Client: What surface does the binder cover?

Consultant: A mostly helical patch of 4-carboxymuconolactone decarboxylase from Propionibacteriaceae, with hydrophobic side chains flanked by charged ones. All structures and binding effects here come from models, not experiments.

Client: The target is: MTNRINIHKTNKLGIAAVLGMEAYNRRGMDAGLKELVVLRASLLNDCRYCIAMHRRDATKRGETAERLDAVADWPQHRELFTPAEQVALEFTDAVTRIHGEESVPDELYDRVQAAFGEAGTGHLLLTIATINVWNRLAISTRMDPATLEP

The starting nanobody, numbered sequentially like the target, is: DVQLVESGGGLVQPGGSLRLSCAASGRTSSIFLIGWFRQAPGKEREFVVAIIINGPTLDAVSLEGRFTISRDNAKNTVYLQINSLRPEDTAVYYCASADYVLPGLYYYPGAYDYWGQGTLVTVSS

In silico complex, binder last:
């Protein structure tokens, strides 16, 4: 059995840098929307630690179990999300699954910019990129969701 | 080991301001973050704010920006500025430190390794 590093202990300065990105993203993005985006990316990457953490945190902020459950299959539950939320979730899917130059089509990008504007598009992109960093760190080091307390 | 000493508590009037200090000594190079918690009479210990060493601050959403944290690296001291004080801010304020913390546990008291003795803030009613 191979033990993996605790990157939060071994690479503190790097973790502080990622937290700096997260702090910037939090200031420029609606908290409710952010929670949907980070949960969706975590579901797509199957990051069990991140899924558990973000569901807990969204619930504490007042998000309903119905909406949170629906994020996993959001295209089948569009009526539970506003148009802007749907665009953000679609963008999250494309950016998280990024593979090659056609991963974010012009049609999608234009709808994102129409919904969020120039700065808002940038905040959303950075939010998606940052959660994907956390997902990779947690999965690659096999972080255990049980540490999150019931 | 790390030793933390809070100071600056006292009696203040509503709408006033207060600056608390948390002086760290001992093995301070190991510290990743310093957080402030508070405990009102009959209540559980509540997260207020934390600062990541060489990183950002982490705020409690419910405090509406009335609490500002800063750090003086030369003195190994963290400051908590409390503005627009209200009677419900009356509590013992504790600083705590951790050598690292996993994501999602920053606001949980059990994640912190070392604690100060606390400093009392009383806001007159």
């Amino acid at each position: 059995m191979t033990n993996r590093i605790n990157i939060h202990k071994t690479n503190k300065l790097g973790i502080a840098a990622v937290l700096g990105m997260e702090a910037y993203n939090r200031r420029g993005m609606d908290a409710g929307l952010k929670e949907l985006v980070v949960l969706r990316a975590s579901l797509l990457n199957d990051c069990r630690y991140c899924i558990a953490m973000h569901r807990r945190d969204a619930t504490k902020r007042g998000e309903t179990a119905e909406r949170l459950d629906a994020v996993a299959d959001w295209p089948q539950h569009r009526e539970l999300f506003t148009p802007a939320e749907q665009v953000a979730l679609e963008f999250t899917d494309a950016v998280t699954r990024i593979h090659g130059e056609e991963s974010v089509p012009d049609e999608l990008y234009d709808r994102v910019q129409a919904a969020f504007g120039e700065a808002g598009t940038g905040h959303l992109l950075l939010t998606i990129a940052t959660i994907n960093v956390w997902n990779r760190l947690a999965i690659s080091t096999r972080m255990d969701p049980a540490t999150l307390e019931p | 080991d790390v030793q933390l000493v809070e100071s600056g508590g006292g009696l203040v009037q509503p709408g006033g301001s207060l600056r608390l200090s948390c002086a760290a000594s001992g093995r301070t190079s190991s510290i990743f973050l310093i957080g402030w918690f508070r405990q009102a009479p009959g209540k559980e210990r509540e997260f207020v704010v934390a600062i990541i060493i060489n990183g950002p601050t982490l705020d409690a959403v419910s405090l509406e920006g009335r609490f500002t944290i800063s750090r003086d690296n030369a003195k190994n001291t963290v400051y908590l500025q409390i503005n627009s004080l209200r009677p419900e801010d009356t509590a013992v304020y504790y600083c705590a430190s951790a050598d690292y913390v996993l994501p999602g546990l920053y606001y949980y008291p059990g994640a912190y390794d070392y604690w100060g003795q606390g400093t009392l803030v009383t806001v007159s009613s």

Mutations are always in the binder. What about V101I with P103F, in CDR3? V101 grazes target H8, while P103 lies against target H8, M53, W134 and M143.

Consultant: The variant underperforms the start in silico. F103 adds target C50 and A138, but the pose shifts, breaking backbone hydrogen bonds to target K12 and R56. Those losses may outweigh the gain.

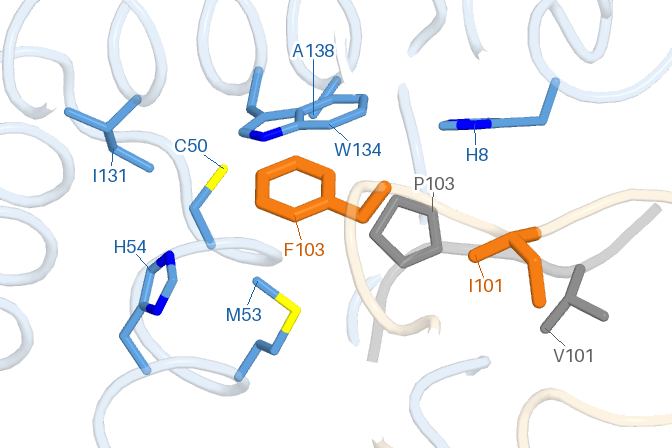
P103F and V101I near target H8, M53 and W134, with old side chains gray, new ones orange and target residues blue. Dashes in these pictures mark polar contacts in a single prediction; the text follows the consensus of the predictions, so the two can differ.

Client: And P103F with I34M and P56T? I34 has no stable contact; P56, in CDR2, covers target L19, G20 and A23.

Consultant: Predicted affinity is about unchanged, so the start stays. F103 again fills the pocket around target W134, but T56 only skims target G20. Gains and losses may cancel.

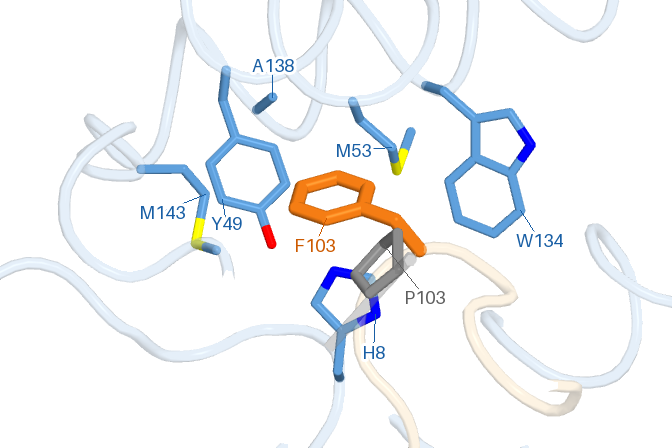
P103F beside target Y49, M53 and W134.

Client: P56V, L102A and P103D? Besides both prolines, that replaces a leucine touching target H8 and M143.

Consultant: It is a far poorer predicted binder, and cannot be placed reliably. Burying a carboxylate in a hydrophobic pocket is plausibly costly, but no single mutation is isolated.

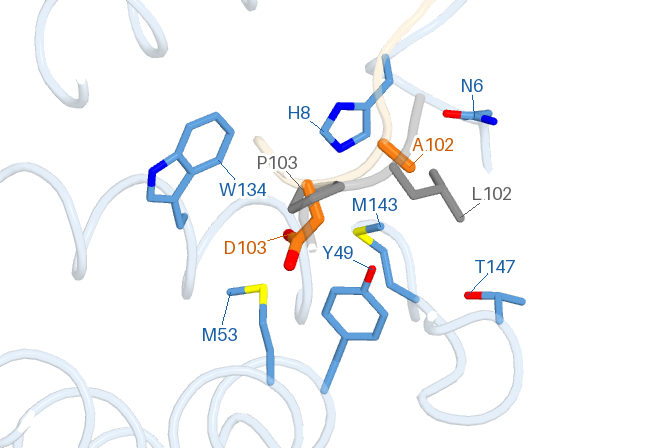
P103D and L102A near target H8, W134 and M143.

Client: P103K with Y106D? P103 occupies the pocket; Y106 has no lasting contact.

Consultant: This scores below the start, despite salt bridges from K103 to target E22 and D106 to target R26. They may not repay the cost of stripping water from the charges.

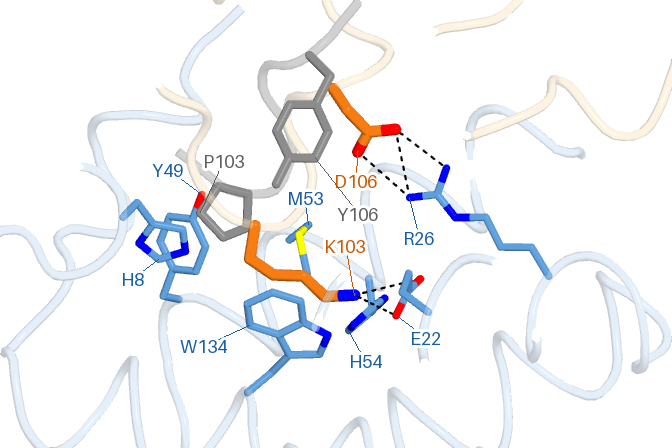
P103K and Y106D with target E22, R26 and W134.

Client: P56T and P103F with Y107F? Both prolines make hydrophobic contacts, and Y107 hydrogen-bonds to target R56 and D57.

Consultant: The variant outperforms the start in silico and becomes the incumbent. F103's backbone bonds to both target H8 and Y49, F107 leans on target R56, and binder I53 and N54 engage target L13 and A16. The first two mutations made no net difference alongside I34M, so the combination seems to matter.

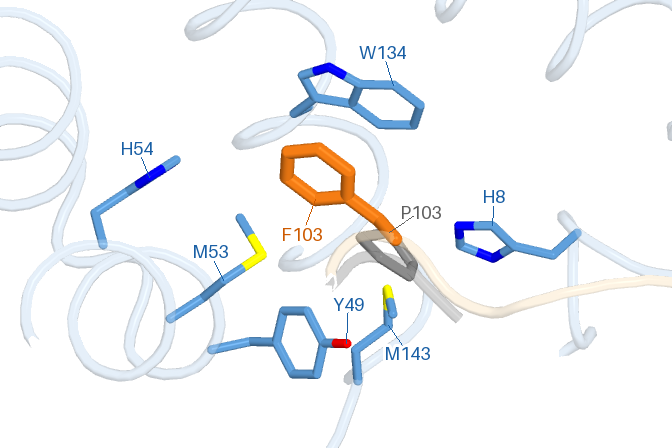
P103F among target H8, Y49, M53 and W134.

Client: I53T, D59W and F103W? I53 touches target L13, D59's backbone bonds to target R26, and F103 sits against target H8, M53 and W134.

Consultant: It scores level with the incumbent, which stays. W103 reaches target H54 and I131 and hydrogen-bonds to target E22, while T53 nearly loses target L13. The pocket apparently accepts a larger ring.

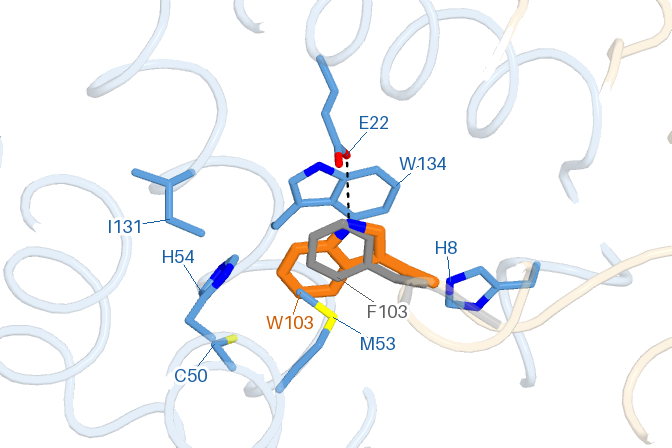
F103W with target E22, H54, I131 and W134.

Client: L58F, Y100H and F103L? L58 brushes target R26, Y100 rests on target H8 and K9, and F103 holds the pocket.

Consultant: Predicted affinity is lower. H100 keeps the same partners and F58 gains target L19, but L103 no longer presses against target H8. Leucine may fill the pocket less well than a ring.

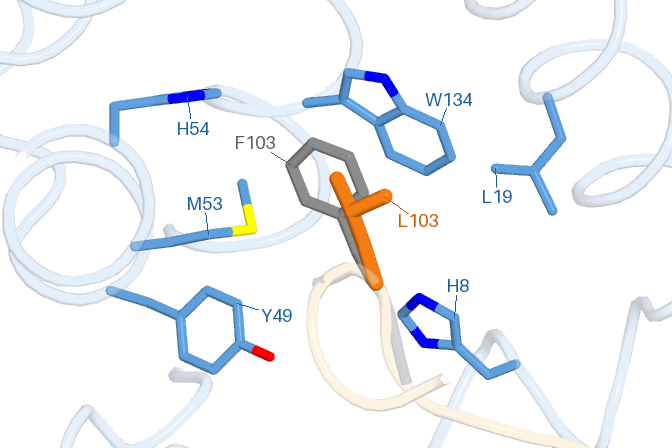
F103L near target H8, M53 and W134.

Client: I53Y, N54I and Y106L? I53 meets target L13, N54 hydrogen-bonds to target A16's backbone, and Y106 grazes target R26.

Consultant: These are predicted to destabilize the complex greatly. Isoleucine cannot make N54's side-chain hydrogen bond, and binder S30 loses its bond to target K12. New contact between L106 and target L19 apparently cannot compensate.

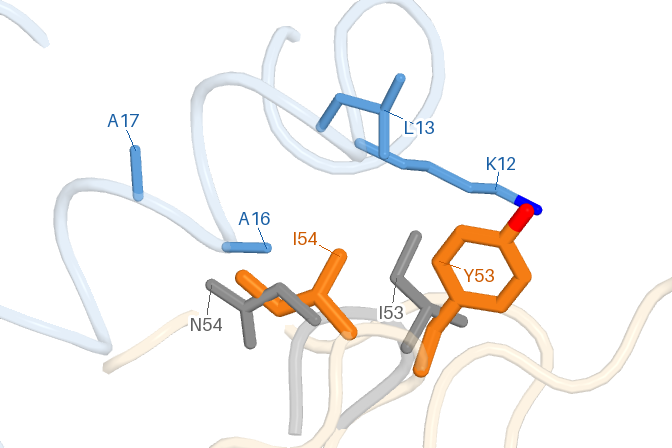
N54I and I53Y beside target K12, L13 and A16.

Client: N54I with Y100S, replacing the partners of target A16 and of target H8 and K9?

Consultant: It scores far below the incumbent, with no dependable placement. Both N54I variants fare badly, which suggests the asparagine matters, though losing the tyrosine ring could contribute.

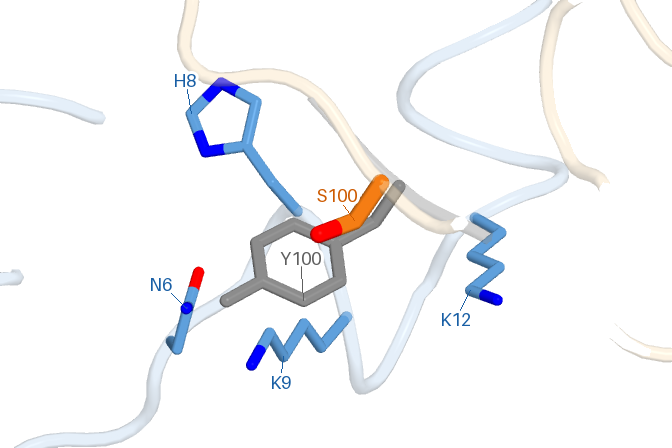
Y100S near target H8, K9 and K12.

Client: F32E and L105R? F32, in CDR1, covers target K12, A16 and L19; L105 touches target L148.

Consultant: Predicted affinity is much lower. E32 hardly reaches the patch, and R105 pairs with target D57 but approaches the like-charged target R56. Lost hydrophobic cover and repulsion are both plausible causes.

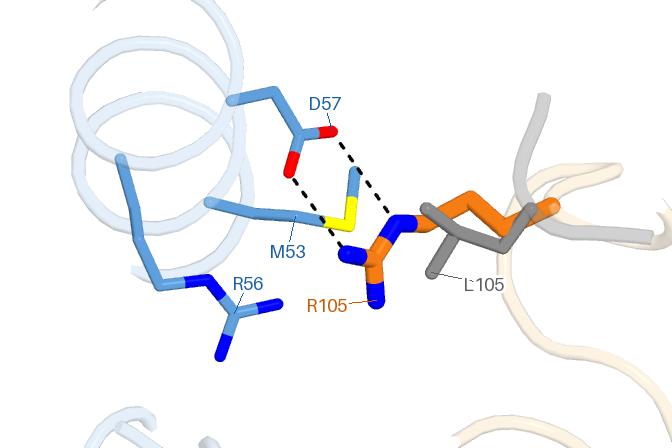
L105R with target M53, R56 and D57, the old binder superimposed on the new pose.

Client: L102P and Y108E? L102 contacts target H8 and M143; Y108 hydrogen-bonds to target R56 and lies against it and target P150.

Consultant: The pair underperforms heavily in silico. P102 loses target M143, and E108 bridges to target K60 but sits near the acidic target D57. Proline may also distort the loop.

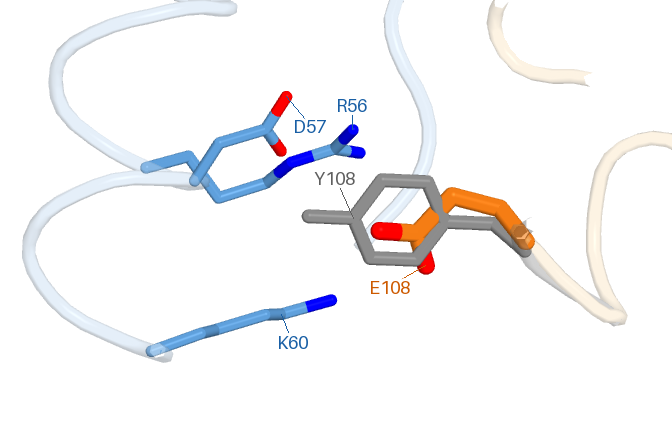
Y108E with target R56, D57 and K60, the old binder superimposed on the new pose.

Client: L33A and V101I? L33 has no regular target contact, and V101 just brushes target H8.

Consultant: This is a better predicted binder, and the new incumbent. Neither residue gains contacts, though binder T56 and Y106 now reach target L19. The effect may be indirect, through loop shape; the contacts don't settle it.

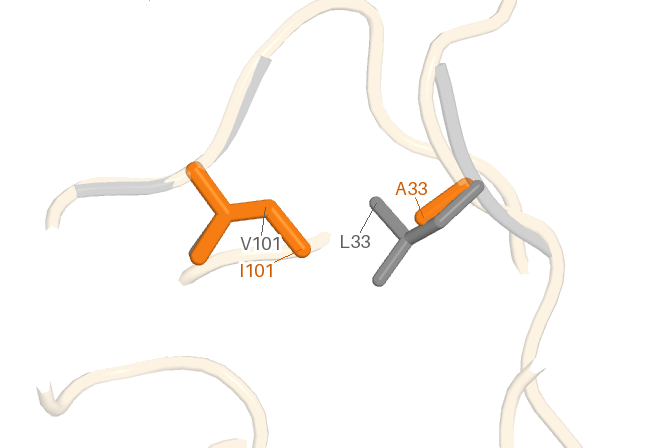
V101I and L33A, with no target residue near enough to draw.

Client: L105G and F107G? L105 touches target L148, and F107 now only skims target R26.

Consultant: They are predicted to stabilize the complex, so both are carried forward. Neither glycine keeps a contact, but F103 gains target I131, L58 gains target L19, and Y106 hydrogen-bonds to target R26. Removing bulk may let neighbouring residues settle closer.

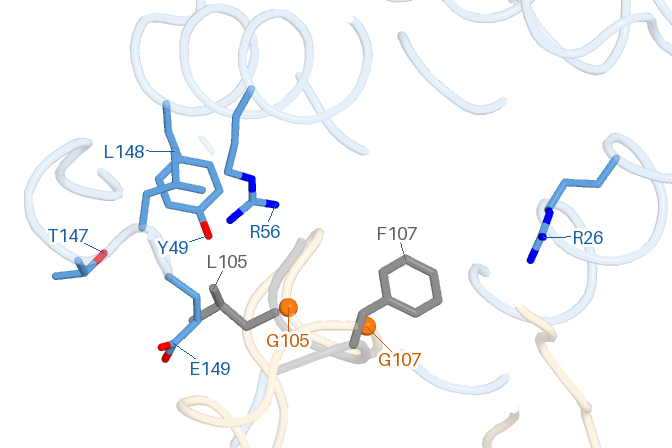
L105G and F107G near target R26, R56 and L148.

Client: L58V, L102P and Y108E? L58 covers target L19 and A23, and L102 target H8 and M143. Y108 now hydrogen-bonds to target R56 and D57 and lies along target K60, E149 and P150.

Consultant: It scores far below the incumbent. V58 and P102 make only faint contact, and binder D59 and Y106 lose their bonds to target R26. E108 pairs with target R56 but crowds the acidic target E149. The damage is probably shared.

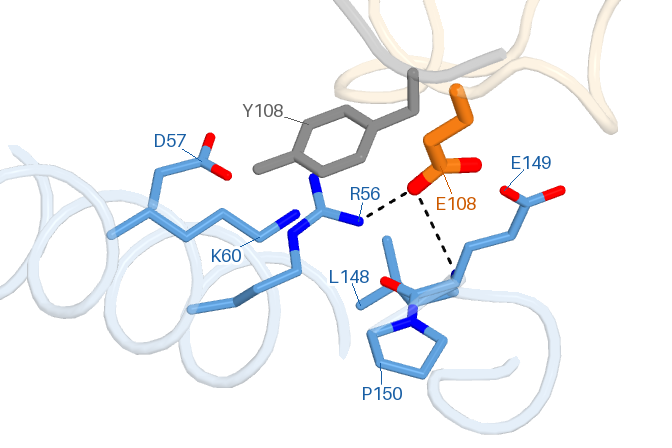
Y108E among target R56, D57, K60 and E149.

Client: G104F and Y108E? G104's backbone bonds to target R56, which Y108 also holds.

Consultant: The variant underperforms in silico. F104 enters the pocket at target M53 and W134, while F103 loses target I131 and its bond to target Y49, so the rings may compete. E108 again sits near an acid, target D57.

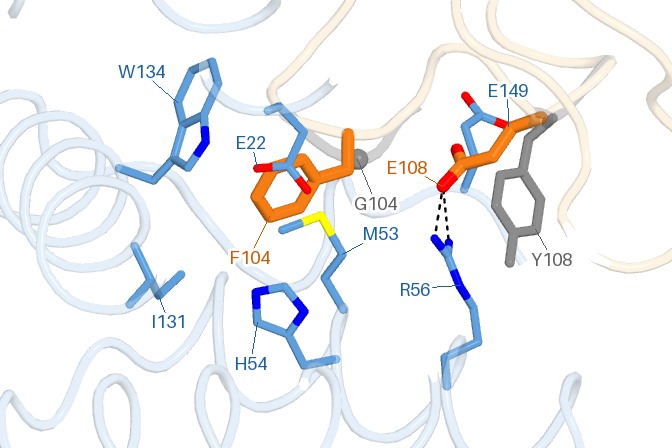
Y108E and G104F with target M53, R56, W134 and E149.

Client: Which design is best overall?

Consultant: The one carrying L33A, P56T, V101I, P103F, L105G and Y107G. It is a far better predicted binder than the start, with a confidently modelled interface.

Its sequence is: DVQLVESGGGLVQPGGSLRLSCAASGRTSSIFAIGWFRQAPGKEREFVVAIIINGTTLDAVSLEGRFTISRDNAKNTVYLQINSLRPEDTAVYYCASADYILFGGYGYPGAYDYWGQGTLVTVSS

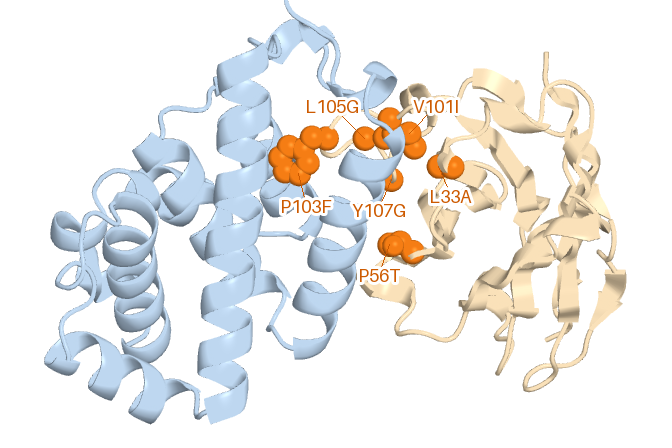
The final complex, with target pale blue, binder pale orange and side chains changed from the start as orange spheres.

Client: What does this target want from a binder?

Consultant: The predictions favor an aromatic ring at binder 103, in the pocket of target Y49, M53, I131 and W134, with backbone bonds to target H8 and Y49. Beside it, they favor Y100 and L102 against target H8, and glycines at 104, 105 and 107.

Target A16 and L19 suit hydrophobic cover from F32, I52 and L58, with N54 bonding to the target backbone. At the charged rim, D59 and Y106 hold target R26, while Y108 offers a ring and a hydroxyl to target R56 and D57.

The predictions discourage charges at binder 32, 103 and 105, glutamate at 108, proline at 102, isoleucine at 54 and a bulky ring at 104. Mutations came in groups, so each of these preferences is an inference.